User: The target is a RelE/StbE family addiction module toxin from Sporomusaceae.

Target sequence: MSWKVKLSDQVVKQLKKIDPVAREMLLTYLEQRIEGSADPRRYGEPLKGNLSGYWRYRIGQYRLLCEIEDIEDNEVTVYVIAIGHRREIYYR

Starting nanobody, numbered sequentially: EVQLVESGGGLVQTGDSLRLSCAASGSSFDFVLMAWFRQAPGKQRELVARVLIDGRTKYADFAKVRFTISRDTAKQTVYLQMSSLRPEDTAVYYCAVTTLDGDYWGQGTQVTVSS

The two are predicted to dock like this:
Amino acid sequence: MSWKVKLSDQVVKQLKKIDPVAREMLLTYLEQRIEGSADPRRYGEPLKGNLSGYWRYRIGQYRLLCEIEDIEDNEVTVYVIAIGHRREIYYR
Amino acid sequence: EVQLVESGGGLVQTGDSLRLSCAASGSSFDFVLMAWFRQAPGKQRELVARVLIDGRTKYADFAKVRFTISRDTAKQTVYLQMSSLRPEDTAVYYCAVTTLDGDYWGQGTQVTVSS
């Protein structure tokens, strides 16, 4: 079983606005912990409530909202829908 | 803190259309889901429609034909276009926004549909 990461158009736009050091950290995580992992679900958590059916990954102060979709032929896609930053919520 | 300002409610007649608006203040990176819920007297709050930051939507069965949810990402505003309104649509309509750390709710706007 192989794992692929896909980024939504919104996530691509968000990455362009994020500090370059943080951007590299996020991309490295996706490559190593999701695509390079035997089971990346182990590093994430399924969400509840209004986001039931989605997964969250925590990477430093960033969070990724993802959807995990089984694709035929032993390939699974982690679709990254959005990037959030924890600190903005607590400081307003 | 996330703040939500709802508008567009009121009294209308059966068959009329109405557009609800909800402006959310905060970072665009924090609002991954925007939604409308409603609560009629004596009933539980129910989902009307939701839209994800990537544009994907979900509607309740009663809303699929008559209601349209949309968002303006630049303004962090969600809209609910309601058409062919019926008395059973009478309710307080709540705006909700969901971040990865929690949910936030507006105070609600009353929609009353007379026969």

Advisor: All structures and outcomes here are model predictions, untested by experiment.

User: Is T99I/D101E deleterious to binding?

Advisor: Yes, it is predicted to be. In the starting binder's CDR3, T99 grazes target L51, and D101 grazes target R63 and R86. The variant has no reliable pose, so the cause is unclear.

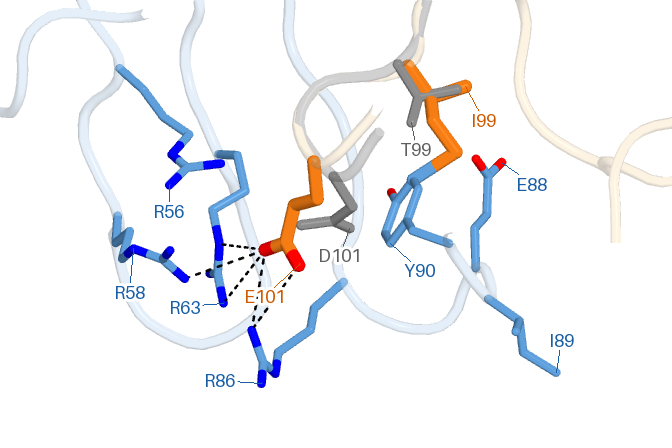
T99I/D101E near target R58, R63 and R86, with old side chains gray, new ones orange and target residues blue. These views use one predicted model apiece and draw its polar contacts as dashes; the discussion ignores those that don't recur across predictions.

User: Briefly: T98Y/D103T and binding?

Advisor: It impairs predicted binding. In CDR3, T98 hydrogen-bonds to target N50 and rests against L51, while D103 brushes N50. The variant cannot be placed confidently; tyrosine may be too bulky beside this target loop.

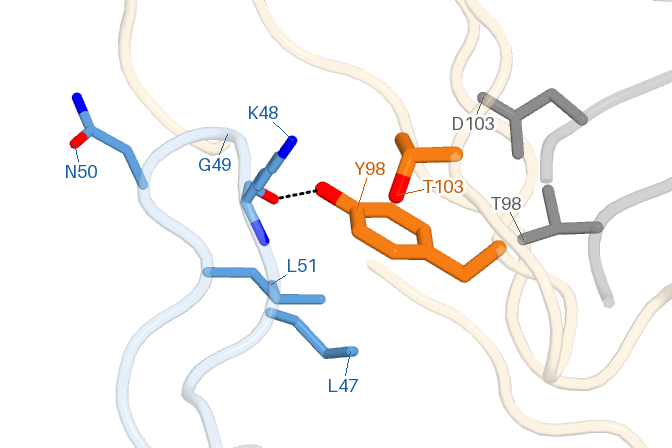
T98Y/D103T near target N50 and L51.

User: Is I53F/D101A an upgrade over the running best?

Advisor: No, it's a predicted downgrade. I53, in CDR2, lies against target Q10 on a helix. The variant enlarges that side chain and removes an acid near target arginines. Either might hurt, and no dependable pose emerges.

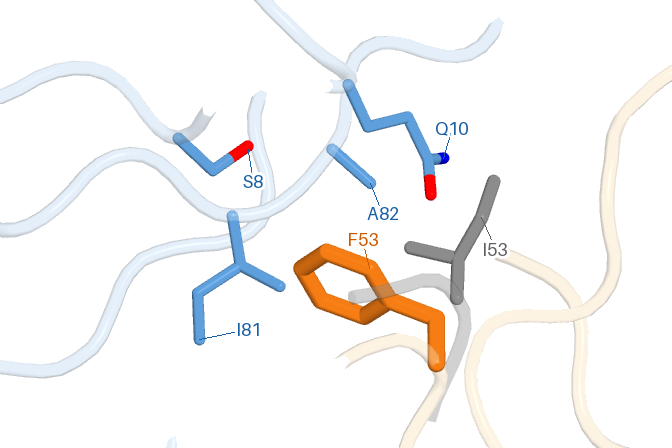
I53F near target Q10 and I81.

User: Tell me whether V32I/R56N/D101S affects binding.

Advisor: It seems to: modelled binding weakens. V32, in CDR1, contacts target L51 and L65, and binder R56, in CDR2, forms a salt bridge with target E67. Asparagine cannot supply that charge, though three substitutions and an uncertain pose leave the cause open.

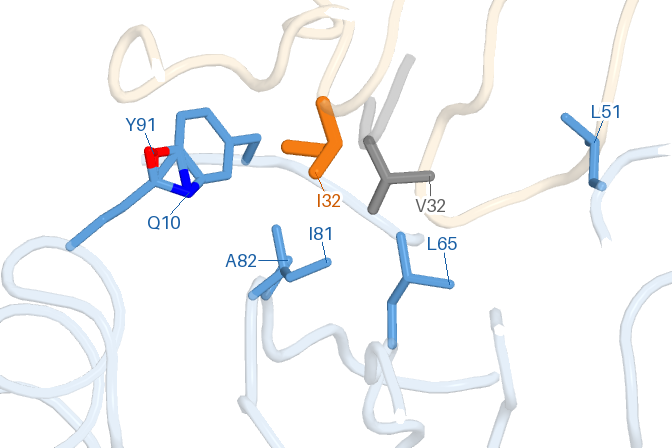
V32I near target L51 and L65.

User: State whether D54Q/L100D is favourable or unfavourable.

Advisor: Strongly unfavourable, by prediction. D54, in CDR2, sits against target I81. L100, in CDR3, nestles against target R63 and L65, with a backbone hydrogen bond to target R56. No convincing pose remains, perhaps because aspartate puts charge against a hydrophobic patch.

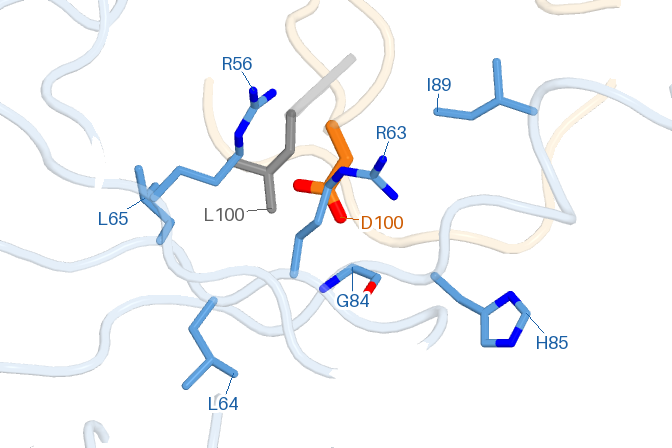
L100D, laid onto the earlier design's pose, near target R56, R63 and L65.

User: Is L100I/Y104G deleterious to binding?

Advisor: Yes, deleterious in the model, with no reliable pose. Isoleucine branches closer to the backbone and may fit target R63 and L65 less well. Binder Y104 has no steady target contact, but glycine there could loosen CDR3.

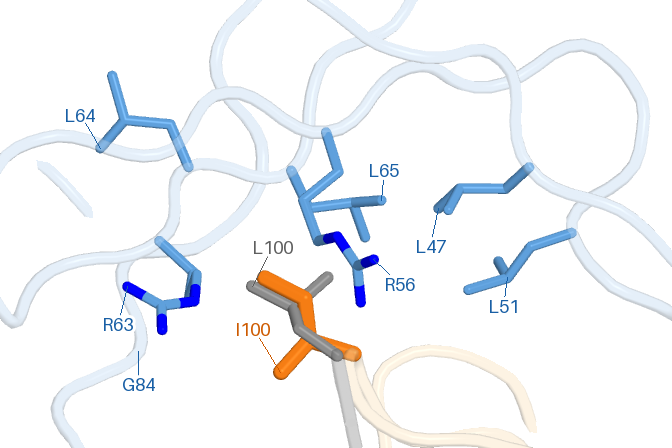
L100I near target R56, R63 and L65.

User: Briefly: D54E/T99D/D101E and binding?

Advisor: It improves predicted binding and becomes the running best. Binder E101 forms a salt bridge with target R63, which the shorter aspartate only grazed. E54 keeps the contact with target I81, D99 still skims target L51, and T98 loses its hydrogen bond to target N50. The bridge plausibly helps, but D101E fared worse alongside T99I, so context matters.

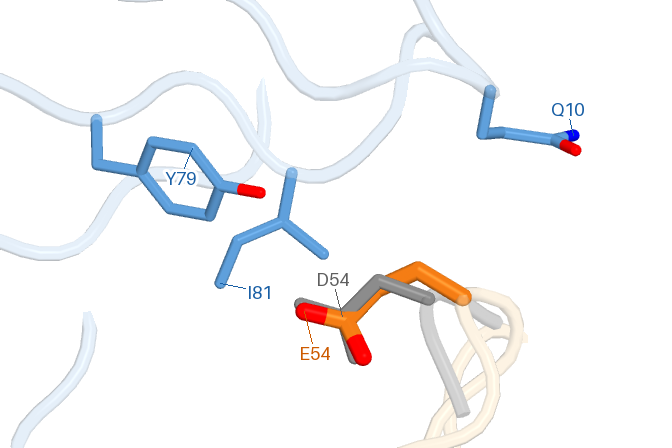
D54E near target Q10, Y79 and I81.

User: Is S27N/R56K an upgrade over the running best?

Advisor: No, it's a computed downgrade. Binder position 27, in CDR1, has no steady target contact either way, and K56 retains the salt bridge with target E67. The contacts don't explain the decline.

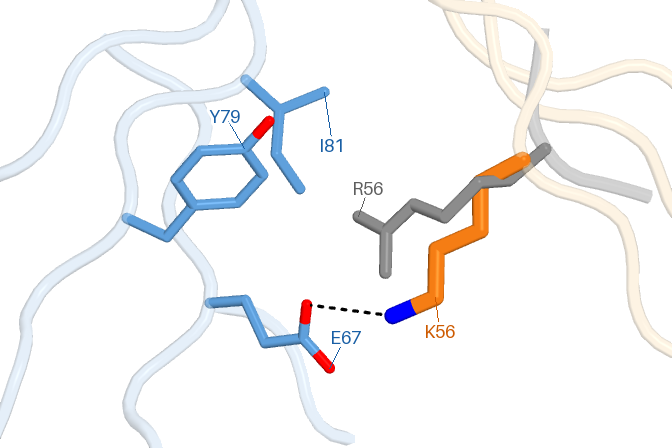
R56K near target E67, Y79 and I81.

User: Tell me whether F29S/E101S affects binding.

Advisor: It doesn't appear to in the predictions, and the running best stands. F29, in CDR1, now lies against target G84, H85 and R86, whereas S29 only brushes E88. S101 gives up the bridge to target R63 and grazes I89, while binder R56 gains contact with target Y79. Apparently neither the ring nor the bridge is indispensable.

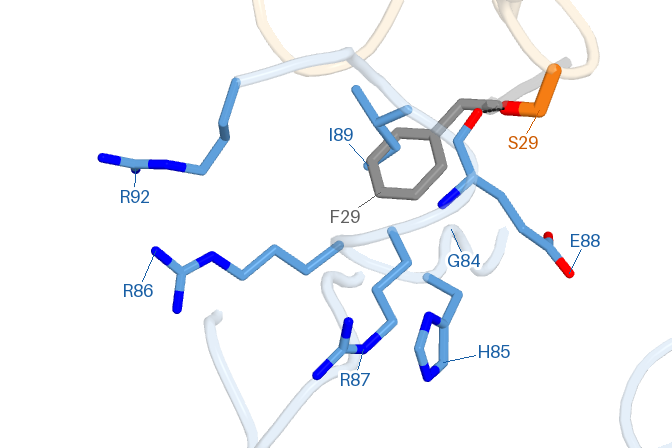
F29S near target G84, H85, R86 and E88.

User: State whether L33H/E101I is favourable or unfavourable.

Advisor: Markedly unfavourable in the model, with no trustworthy pose. L33, in CDR1, contacts target N50 and L51, and histidine may be too polar there. Isoleucine at 101 also puts a hydrophobic group where glutamate paired with target R63.

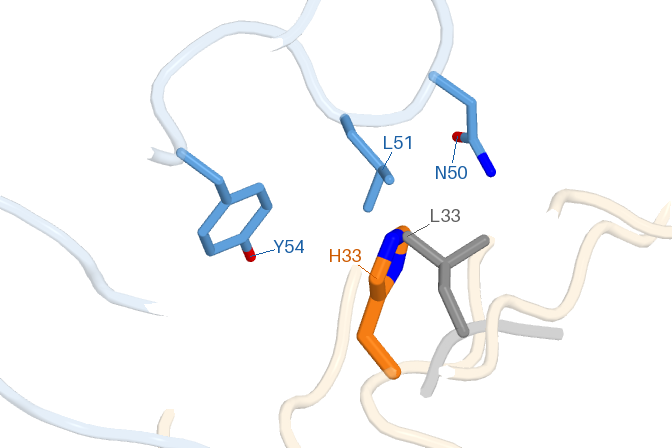
L33H near target N50, L51 and Y54.

User: Is F29Q/T98K/E101L deleterious to binding?

Advisor: Yes, it is predicted to be severely so, and the pose is unresolved. The variant removes the ring beside target H85 and the acid beside target R63, and puts lysine where threonine touched target L51. Since serines at 29 and 101 were tolerated, lysine or leucine may be the greater problem.

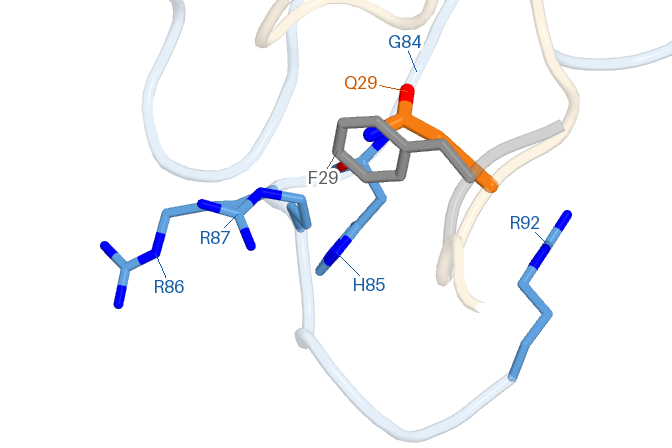
F29Q, laid onto the earlier design's pose, near target G84, H85 and R86.

User: Briefly: S28G/E101R and binding?

Advisor: It impairs modelled binding and leaves the pose uncertain. S28, in CDR1, only skims target R86 and R87. Arginine at 101 could repel target R63, glutamate's former partner, though glycine may also contribute.

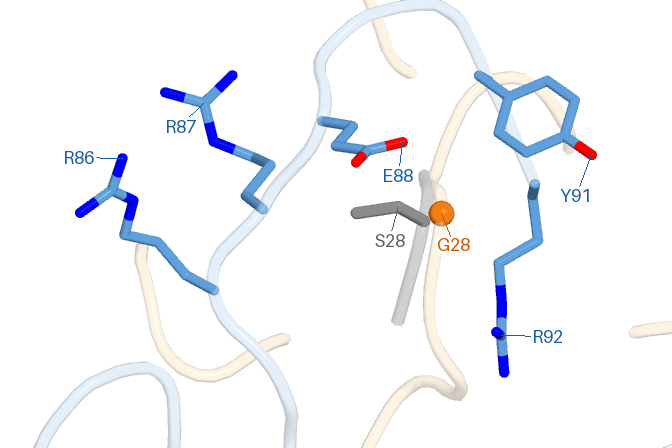
S28G, laid onto the earlier design's pose, near target R86 and R87.

User: Is S28T/E54H an upgrade over the running best?

Advisor: No, it's a large predicted downgrade, without a credible pose. Threonine adds a methyl near target R86 and R87, and histidine replaces the glutamate against target I81. Both variants lacking an acid at 54 fare much worse, although each carries another substitution.

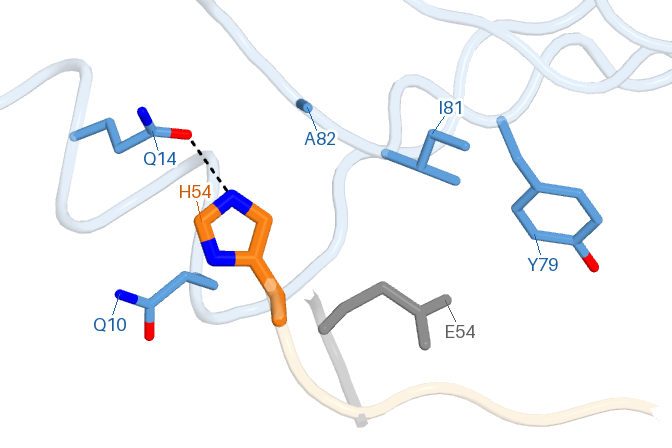
E54H near target Q10, Y79 and I81.

User: Tell me whether F29E/G102S affects binding.

Advisor: It seems to: predicted binding improves, and both substitutions join the running best. Binder E29 keeps contact with target H85 but loses G84 and R86. Position 102, in CDR3, has no steady target contact before or after. An acid may suit this arginine-rich region, or serine may steady CDR3; the contacts don't settle it.

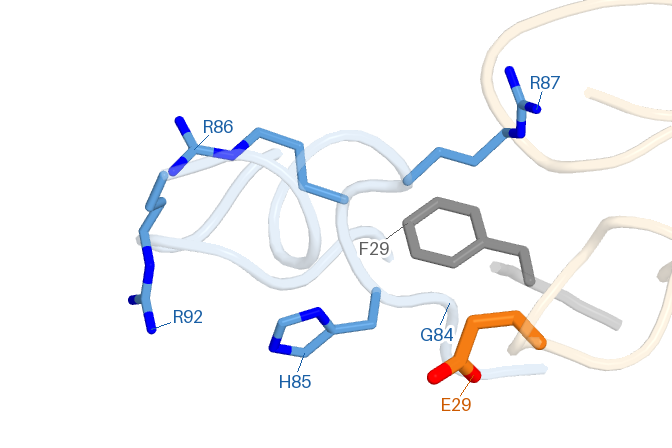
F29E near target H85, R86 and R87.

User: State whether L33W/T98S is favourable or unfavourable.

Advisor: Favourable by prediction, so both are kept. W33 contacts target N50 and L51 as leucine did, while S98 lets go of L51. Binder L47 and R50 now meet target N50, with R50 hydrogen-bonding to its backbone. Lost are the contacts of binder V32, F37 and R50 with target L51, N50 and Y54, respectively. The smaller serine may make room for tryptophan's broad ring.

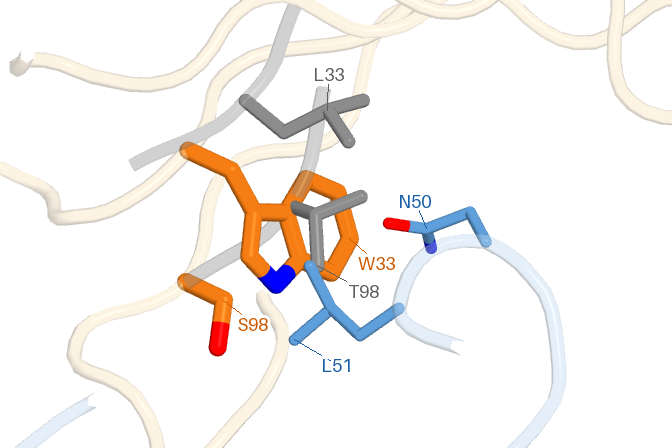
L33W/T98S near target N50 and L51.

User: Is E29F/W33L/E54D deleterious to binding?

Advisor: Yes, these reversions are predicted to be deleterious, and the pose shifts. F29 touches target R63 and G84 through R86, with a backbone hydrogen bond to R87. L33 keeps target N50 and L51, while D54 keeps target I81 but loses Q10. Binder D30 gains a salt bridge with target R87, and V32 and F37 regain their contacts, but binder L47 and R50 stop packing against target N50, and L52 leaves target L65. Those losses may outweigh the gains.

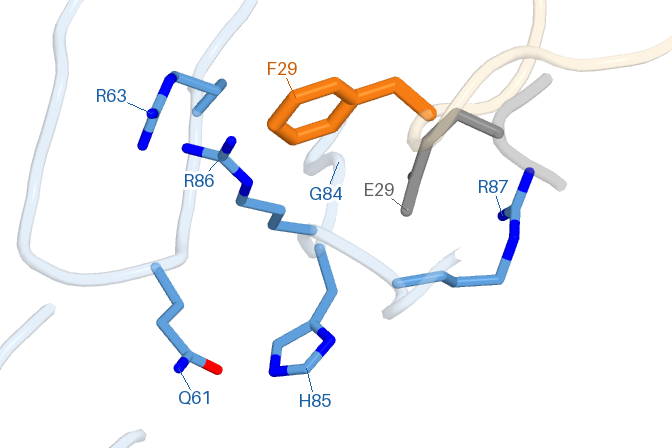
E29F, with the old binder laid onto the new pose, near target R63, H85, R86 and R87.

User: Which design is best overall?

Advisor: The one carrying F29E/L33W/D54E/T98S/T99D/D101E/G102S. It is predicted to bind far better than the start, with a confidently modelled interface.

Final sequence: EVQLVESGGGLVQTGDSLRLSCAASGSSEDFVWMAWFRQAPGKQRELVARVLIEGRTKYADFAKVRFTISRDTAKQTVYLQMSSLRPEDTAVYYCAVSDLESDYWGQGTQVTVSS

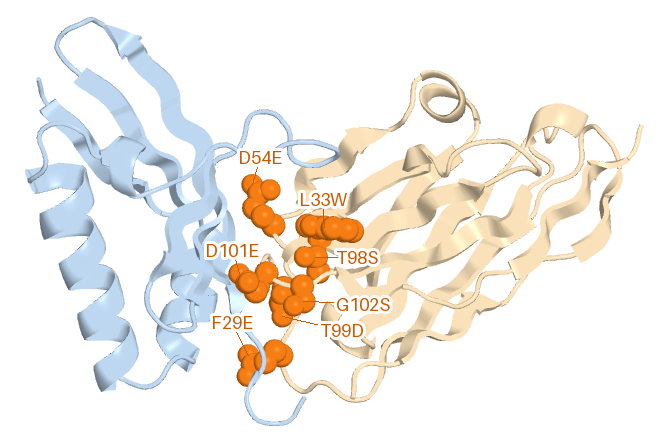
The final complex, with the target pale blue, the binder pale orange and side chains that differ from the start as orange spheres.

User: What does this target want from a binder?

Advisor: The predictions favour hydrophobic contacts on the target's strands, flanked by complementary charges. Binder V32, L52 and L100 cover target L65, and L100 also hydrogen-bonds through its backbone to target R56. Binder E101 pairs with target R58 and R63, and binder R56 with target E67. Binder I53 and E54 meet target Q10, with E54 also against I81.

At the target's N50 loop, they favour tryptophan at binder 33 with a small residue at 98, supported by binder L47, R50 and K58. Near target H85 and R87, they favour an acidic E29, with binder V2, S27 and Y104 contacting R87.

They disfavour variants with bulk at 98, histidine at 33, no acid at 54, replacements for binder R56 or L100, or hydrophobic or positive side chains at 101. Every variant combines substitutions, so these preferences for individual positions remain inferences.